# Nanobody mutations against an addiction module antidote protein

The target is an addiction module antidote protein from Burkholderiales.

Target sequence: MKHTDWLNNKLKDDNFAAQYLTQAAQDLEPAVFIAALRHVVDARGGLAKVADVGNLSKASLYKAIPHSGQGNPTARTMFAALRASGLNLTFSAATQ

Starting nanobody, numbered sequentially along the chain: EVQLVESGGGLVQAGGSLRLSCVASGITNSELSMAWYRQPPGNERDWVATIILGKTYYADSVKGRFTVSRDNAKNTLYLQMNSLEPEDTATYYCWDILRDIWGQGTLVTVSS

Backbone model:
């Protein structure tokens, strides 16, 4: 089994995908979250679906949410990726 | 720069045991989410085991023989391999799932 096949299959599960992004968002490095978001997108419809949902170009998405995490997506892009992936954003208070 | 270094490979007789280590450097206060893969000589890289989100997962071929564990204080992932068989001969790699980086590998040879 190729390394991405295992992860891709797990990320199709709604609860796993949500927990995966939540853990990635706790990392101090933003690139960790951006890379995690790209993996979720790839498992749940790809950049084509994000482009359709967000009325965005695929070229801009490729640069904004690369596998390396070395992108700087706008909030609009992030919300489009989350909606295309069937995920909601929620907040909780930080503890110390 | 984040790097992964595997170690602990070597030559062992069938039925023996080895413990592999994967040391992560350049990582700050993040919980490791890691996997082990192996590439037998002349074959494709195969999944072995994963520890992620507080759970462990194993390929059927290694269940009951291999155990993944980690030491957060040392940023080190371990693979304990027991009851080794010649079919376990491979180069073993660790993978940092959240950062999508691989180590260089450590060779395990199991003789009959």
């Amino acid at each position: 089994m190729k390394h991405t096949d295992w992860l891709n299959n797990k990320l199709k599960d709604d609860n796993f995908a949500a927990q995966y992004l939540t853990q990635a968002a706790q990392d101090l490095e933003p690139a960790v979250f951006i890379a995690a978001l790209r993996h979720v997108v790839d498992a749940r419809g790809g950049l084509a679906k994000v482009a359709d949902v967000g009325n965005l170009s695929k070229a801009s998405l490729y640069k904004a949410i690369p596998h390396s995490g070395q992108g700087n997506p706008t909030a609009r892009t992030m919300f489009a990726a989350l909606r295309a992936s069937g995920l909601n954003l929620t907040f909780s208070a930080a503890t110390q | 720069e984040v790097q992964l270094v595997e170690s602990g490979g070597g030559l062992v007789q069938a039925g023996g045991s080895l413990r592999l280590s994967c040391v992560a450097s350049g990582i700050t206060n993040s919980e490791l989410s890691m996997a082990w893969y192996r590439q037998p000589p002349g074959n494709e890289r195969d999944w072995v085991a994963t520890i992620i989100l507080g759970k462990t997962y194993y390929a059927d071929s290694v269940k009951g023989r291999f155990t993944v564990s980690r030491d957060n204080a040392k940023n080190t992932l371990y693979l304990q391999m027991n009851s080794l068989e010649p079919e376990d001969t491979a180069t073993y790699y660790c993978w940092d799932i959240l950062r999508d980086i691989w180590g260089q590998g450590t060779l395990v040879t199991v003789s009959s």

Every structure and binding outcome here is computed, and none has been measured.

## Round 1: S30N+S33T+T50H

Problem: What do S30N+S33T in CDR1 and T50H in CDR2 do together?

Solution: Predicted affinity holds about level, and the starting design remains the parent sequence. The CDR1 serines had hydrogen-bonded to target Asp27 and Gln23, but their replacements find no steady partner. His50 keeps threonine's contact with target Trp6 and adds a hydrogen bond to His3, so gains and losses may cancel.

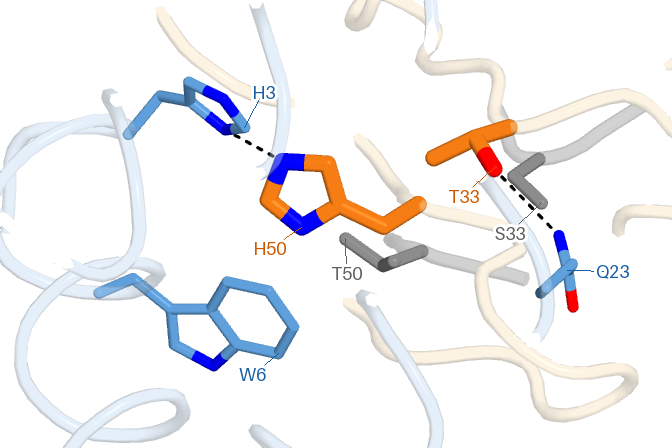
T50H and S33T with target His3, Trp6 and Gln23; in close-ups, old side chains are gray, new ones orange and target residues blue. Only one of the repeated predictions is pictured each time, with dashes for its possible hydrogen bonds; the text goes by what most predictions agree on, which may be fewer bonds.

## Round 2: L53R

Problem: How does the CDR2 mutation L53R fare?

Solution: The calculation shows no real preference, so it is not kept. Leu53 lay against target Phe16, Gln19 and Gln23. Arginine leaves Phe16, extends along Gln19, Thr22 and Gln23, and hydrogen-bonds to Gln19 and Gln26, apparently an even trade of hydrophobic for polar contact.

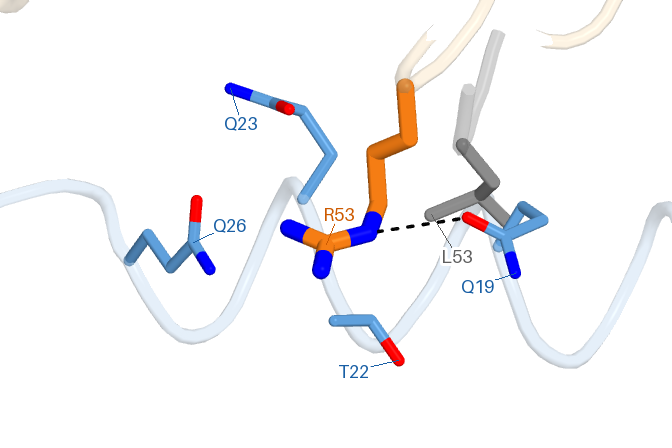
L53R with target Gln19, Thr22, Gln23 and Gln26, the old binder overlaid on the new pose.

## Round 3: S33K+Y57R+L98I

Problem: What follows from S33K+Y57R+L98I, one mutation in each CDR?

Solution: The set is predicted to destabilize the complex and is dropped. In the parent sequence, Ser33 hydrogen-bonds to target Gln23, Tyr57 covers Trp6 and Lys10, and Leu98 meets Tyr20 and Gln23. Arginine near target Lys10 could be repelled, but the variant cannot be placed reliably and no one mutation can be blamed.

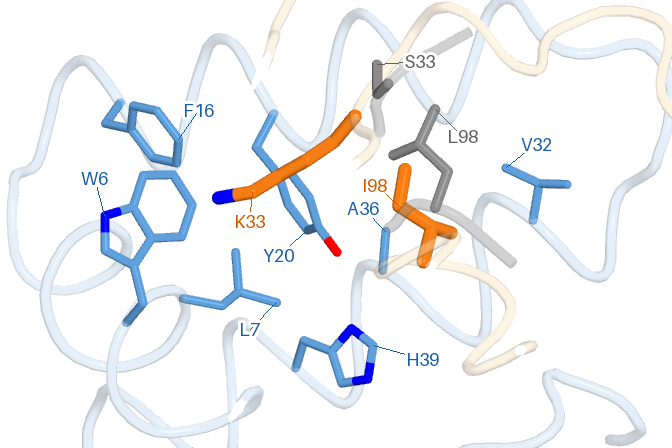
L98I and S33K overlaid on the earlier pose, with target residues including Phe16, Tyr20 and Val32.

## Round 4: I97Q

Problem: What happens with I97Q in CDR3?

Solution: Predicted affinity rises, and this becomes the parent sequence. Ile97 touched target Leu7; glutamine keeps that contact while its amide hydrogen-bonds to Tyr20 and His39. Binder Asn29 also gains target Leu28, and binder Leu32 gains Tyr20 and Gln23. Reaching across from Leu7 to Tyr20 probably contributes to the improvement.

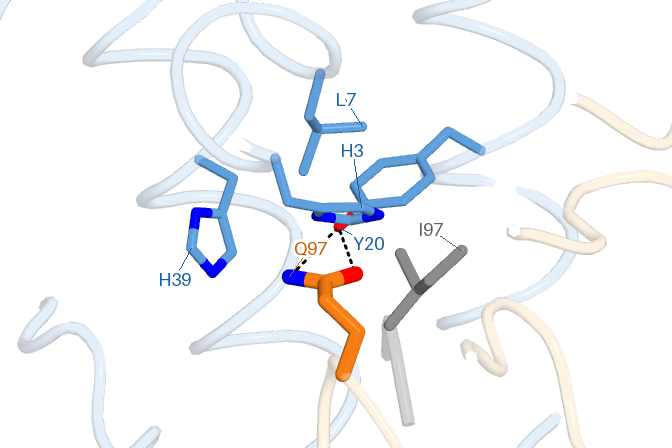
I97Q with target His3, Leu7, Tyr20 and His39.

## Round 5: L53T+Y57L+L98Y

Problem: How do L53T+Y57L in CDR2 combine with L98Y in CDR3?

Solution: They are strongly disfavored by the calculation and discarded. Leu53 had contacted target Phe16, Gln19, Tyr20 and Gln23, Tyr57 had covered Trp6 and Lys10, and Leu98 had nestled against Val32, Ala35 and Ala36. Threonine may be too short or tyrosine too bulky, though no dependable binding mode emerges to test either idea.

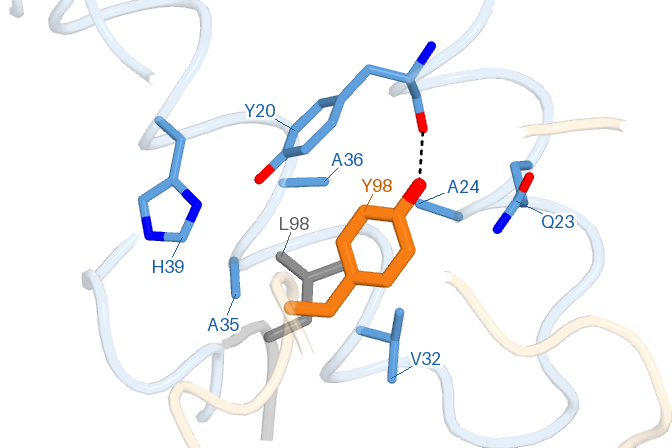
L98Y with target residues including Tyr20, Val32, Ala35 and Ala36.

## Round 6: N29H+L53H+Q97M

Problem: What is the effect of N29H+L53H+Q97M, spread over the CDRs?

Solution: Predicted affinity falls, so the parent sequence stands. The mutations replace Asn29 beside target Asp27 and Leu28, Leu53 beside Phe16 and Tyr20, and Gln97, whose hydrogen bonds to Tyr20 and His39 methionine is poorly suited to copy. The variant's placement is uncertain, leaving the cause open.

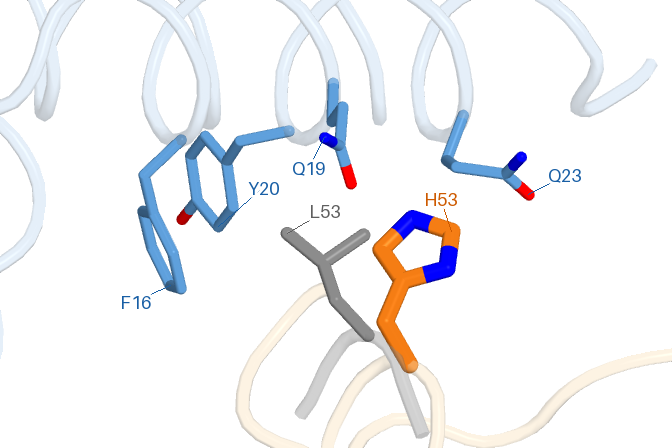
L53H overlaid on the earlier pose, with target Phe16, Gln19, Tyr20 and Gln23.

## Round 7: L53R+Q97L+D100Y

Problem: What does L53R in CDR2 do alongside Q97L+D100Y in CDR3?

Solution: The combination is predicted to stabilize the complex and becomes the parent sequence. Asp100 had no steady partner, whereas Tyr100 lies against target Thr4, Leu7 and His39. Leu97 gives up glutamine's bond to His39 but contacts Leu7 and Tyr20, hydrogen-bonding to Tyr20 through its backbone. Arg53 leaves target Phe16 and Tyr20, touches Thr22 and hydrogen-bonds to Gln19.

The pose shifts: binder Tyr37, Trp47 and Tyr57 gain target His3, Trp6 and Phe16 respectively, while binder Leu32 loses its hold. More nonpolar coverage around target Leu7 is a plausible benefit, but no single mutation can take the credit.

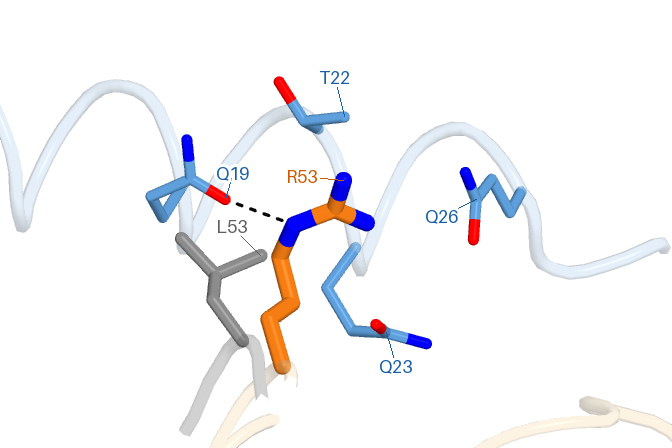
L53R with target Gln19, Thr22, Gln23 and Gln26, the old binder superposed on the new pose.

## Round 8: Y57V+L97F+Y100A

Problem: Where does Y57V in CDR2 lead when joined by L97F+Y100A in CDR3?

Solution: Predicted affinity falls sharply, and none is kept. Small side chains replace the rings that covered target Trp6, Lys10 and Phe16 (position 57) and Thr4, Leu7 and His39 (position 100). Phenylalanine meanwhile adds bulk where Leu97 met Leu7 and Tyr20. Gaps and crowding are both possible, but the model finds no convincing arrangement.

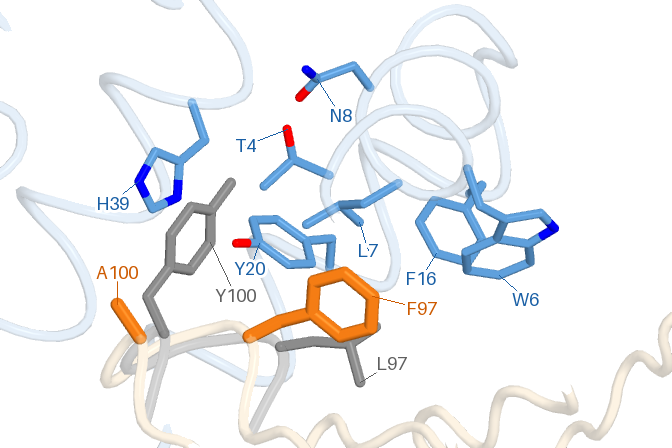
L97F and Y100A overlaid on the earlier pose, with target residues including Thr4, Leu7, Tyr20 and His39.

## Round 9: R99P

Problem: How does the complex respond to R99P in CDR3?

Solution: This mutation is predicted to destabilize it severely and is rejected. Arg99 formed a salt bridge with target Asp27 and touched Val32. Proline removes the charge and restricts the backbone, and either could explain why the variant has no trustworthy pose.

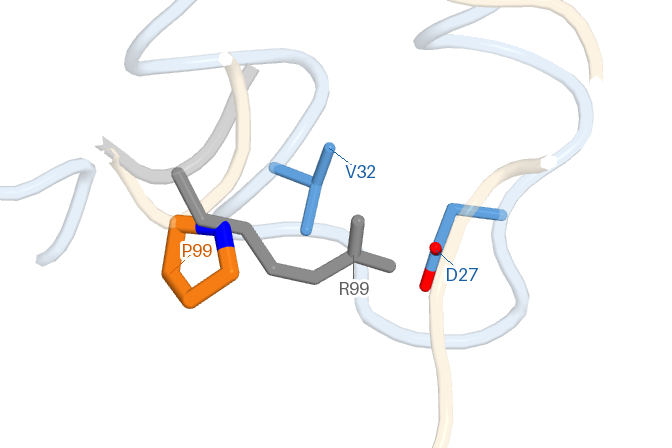
R99P overlaid on the earlier pose, with target Asp27 and Val32.

## Round 10: I52F

Problem: What does I52F do in CDR2?

Solution: Predicted affinity is essentially unchanged, and Ile52 stays. Isoleucine contacted target Phe16 and Tyr20, and the larger ring reaches Gln19 and Gln23 as well. However, binder Arg53 trades its hydrogen bond to Gln19 for one to Gln23 and loses its packing against Thr22 and Gln23, perhaps offsetting the gain.

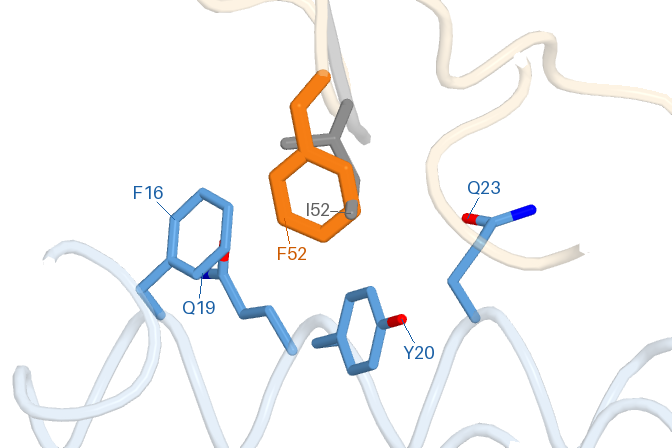
I52F with target Phe16, Gln19, Tyr20 and Gln23.

## Round 11: I52Y

Problem: What does I52Y do at the same position?

Solution: The calculation strongly disfavors it, so it is dropped. Tyr52 keeps target Phe16, loses Tyr20 and hydrogen-bonds to Gln23, as binder Ser33 now does too. Arg53 loses contacts much as it did with phenylalanine, so that alone cannot explain the fall. The hydroxyl may fit poorly here, drawing the ring away from Tyr20.

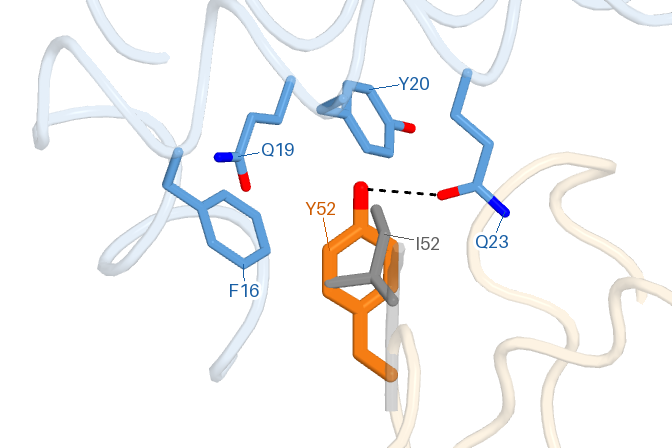
I52Y with target Phe16, Gln19, Tyr20 and Gln23.

## Round 12: N29H+S33N+L98D

Problem: How do N29H+S33N in CDR1 fare with L98D in CDR3?

Solution: Predicted affinity falls steeply, and the parent sequence is retained. Asn29 and Ser33 only grazed the target near Gln23, while Leu98 sat among Tyr20, Gln23, Ala24 and Val32. Burying a charge in that largely nonpolar patch is a likely cost, though L98D is not tested alone and the variant's pose is unresolved.

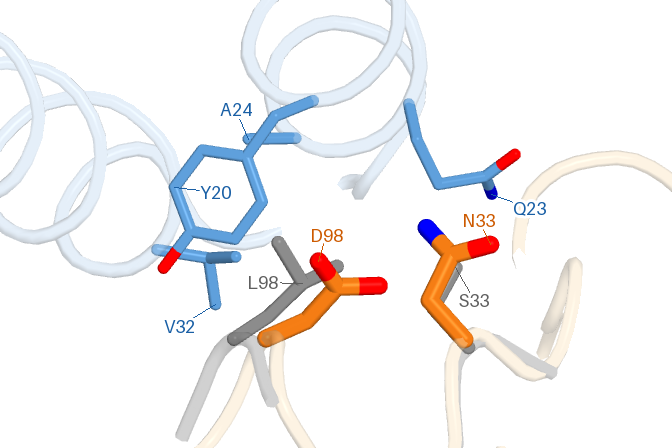
L98D and S33N overlaid on the earlier pose, with target Tyr20, Gln23, Ala24 and Val32.

## Round 13: Y57L

Problem: What does Y57L in CDR2 do on its own?

Solution: The calculation is roughly indifferent, and Tyr57 stays. Leucine loses tyrosine's contact with target Lys10 but keeps Trp6 and Phe16, while binder Ile52 moves from Phe16 to Gln23. A sizeable hydrophobic side chain seems sufficient here, hinting that the loss in round 5 involved the other mutations.

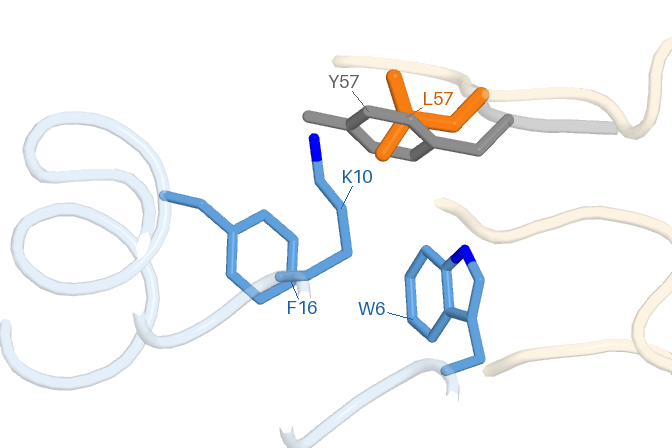
Y57L with target Trp6, Lys10 and Phe16.

## Round 14: N29Y+S33Q+T50L

Problem: What comes of N29Y+S33Q in CDR1 with T50L in CDR2?

Solution: They are predicted to destabilize the complex greatly and are discarded. Asn29 brushed target Gln23 and Asp27, Ser33 brushed Gln23, and Thr50 rested against Trp6. Each replacement is larger, so crowding is conceivable, but the modelled placement is too uncertain to show it.

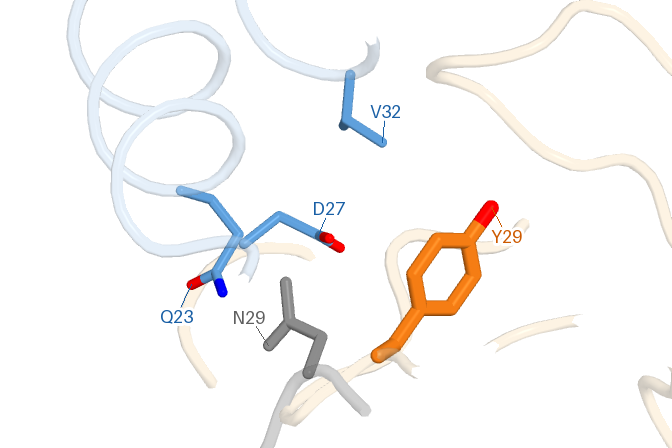
N29Y with target Gln23, Asp27 and Val32.

## Round 15: T28S

Problem: What is the result of T28S in CDR1?

Solution: Predicted affinity hardly moves, and the mutation is not adopted. Threonine and serine both merely skim target Leu28, so the missing methyl group probably contributed little.

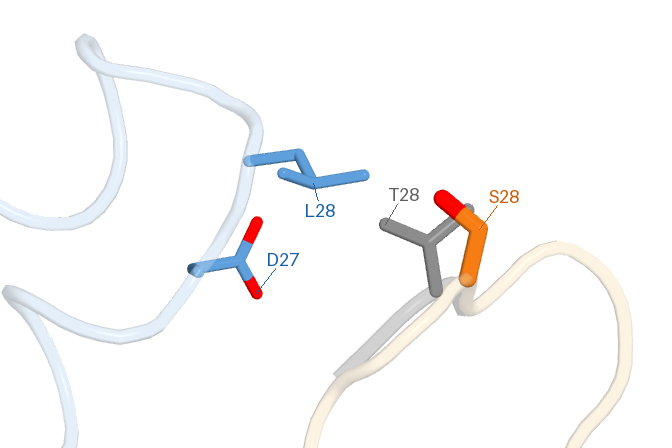
T28S with target Asp27 and Leu28.

## Round 16: R53K

Problem: How does R53K in CDR2 compare with the parent sequence?

Solution: It is disfavored by the calculation, so Arg53 remains. Arginine hydrogen-bonded to target Gln19 and ran along Gln19, Thr22 and Gln23. Lysine keeps only Gln23, although binder Lys55 picks up Gln19. Positive charge alone seems insufficient; contact with Gln19 from this position, which both leucine and arginine make, may matter more.

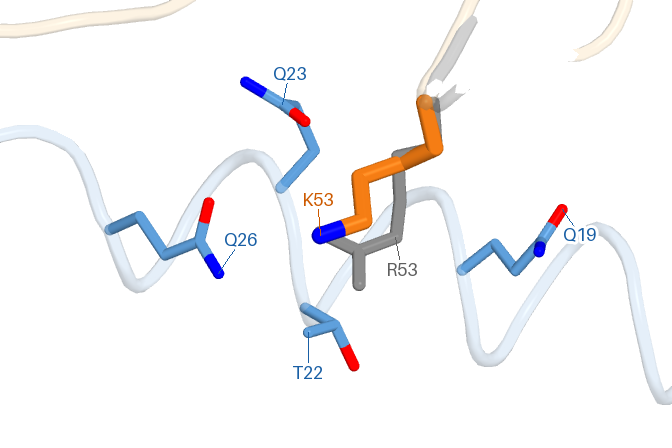
R53K with target Gln19, Thr22, Gln23 and Gln26.

## Round 17: I52L

Problem: What happens with I52L in CDR2?

Solution: This mutation is favored by the calculation and joins the parent sequence. Leucine keeps isoleucine's contacts with target Phe16 and Tyr20 and adds Gln19 and Gln23. Phenylalanine reached the same residues but cost binder Arg53 some of its contacts. Leucine, branching farther from the backbone than isoleucine, seems to extend the fit without that penalty.

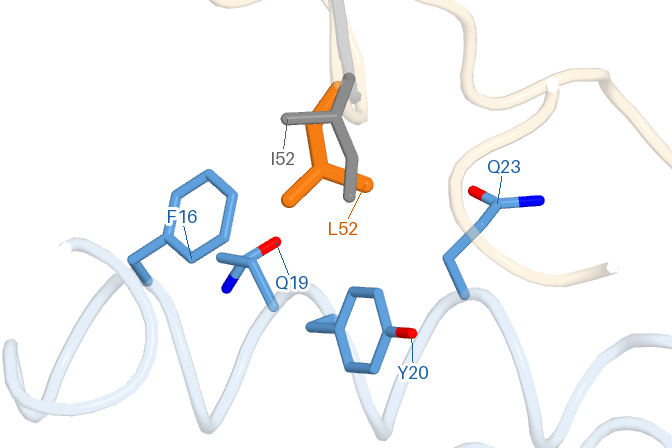
I52L with target Phe16, Gln19, Tyr20 and Gln23.

## Round 18: S30N

Problem: What does S30N in CDR1 do by itself?

Solution: Predicted affinity stays about the same, and Ser30 is kept. Serine's early hydrogen bond to target Asp27 is absent in this parent sequence, and asparagine finds no lasting partner either, which probably explains the indifference.

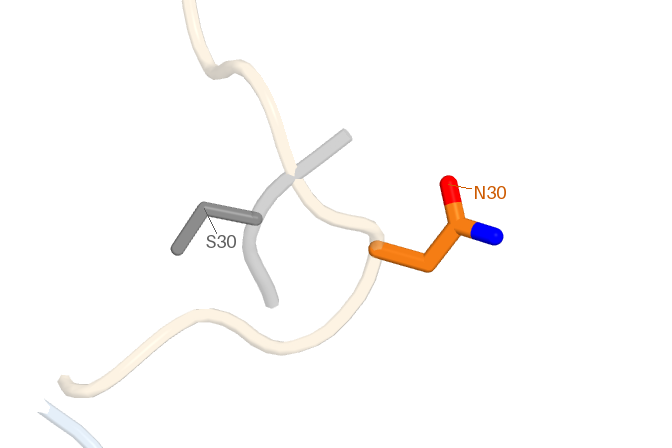
S30N with the old binder overlaid on the new pose and no target residue near enough to draw.

## The final design

The best design carries I52L+L53R+I97L+D100Y, with position 97 passing through glutamine on the way. It is predicted to bind far better than the start, and its interface is modelled with confidence.

Final sequence: EVQLVESGGGLVQAGGSLRLSCVASGITNSELSMAWYRQPPGNERDWVATILRGKTYYADSVKGRFTVSRDNAKNTLYLQMNSLEPEDTATYYCWDLLRYIWGQGTLVTVSS

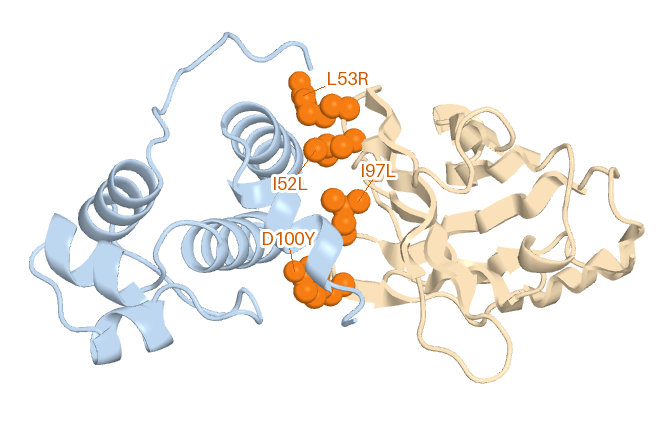
The final complex, with the target pale blue, the binder pale orange and side chains that differ from the start as orange spheres.

## What this target wants from a binder

The predictions favor nonpolar coverage of the target's helices. In CDR3, Leu97 spans target Leu7 and Tyr20, Leu98 meets Tyr20, Ala24 and Val32, and Tyr100 covers Thr4, Leu7 and His39, although the separate contribution of each is untested. In CDR2, leucine is the preferred residue at 52, against target Phe16 and Tyr20, while tyrosine or leucine serves at 57, against Trp6 and Phe16. Binder Tyr37, Trp47, Thr50, Trp95 and Trp102 complete the surface around target His3, Trp6 and Leu7.

The calculation favors keeping Arg99, which pairs with target Asp27. Arginine also suits position 53, hydrogen-bonding to target Gln19 and Gln26, though leucine did about as well in the starting design. Conservative mutations at binder positions 28 and 30 make little difference.

The predictions argue against Pro99, Tyr52 and Lys53, each disfavored on its own. Aspartate or tyrosine at 98, alanine at 100 and larger residues at 29 and 33 call for caution, but their predicted losses come only from combinations.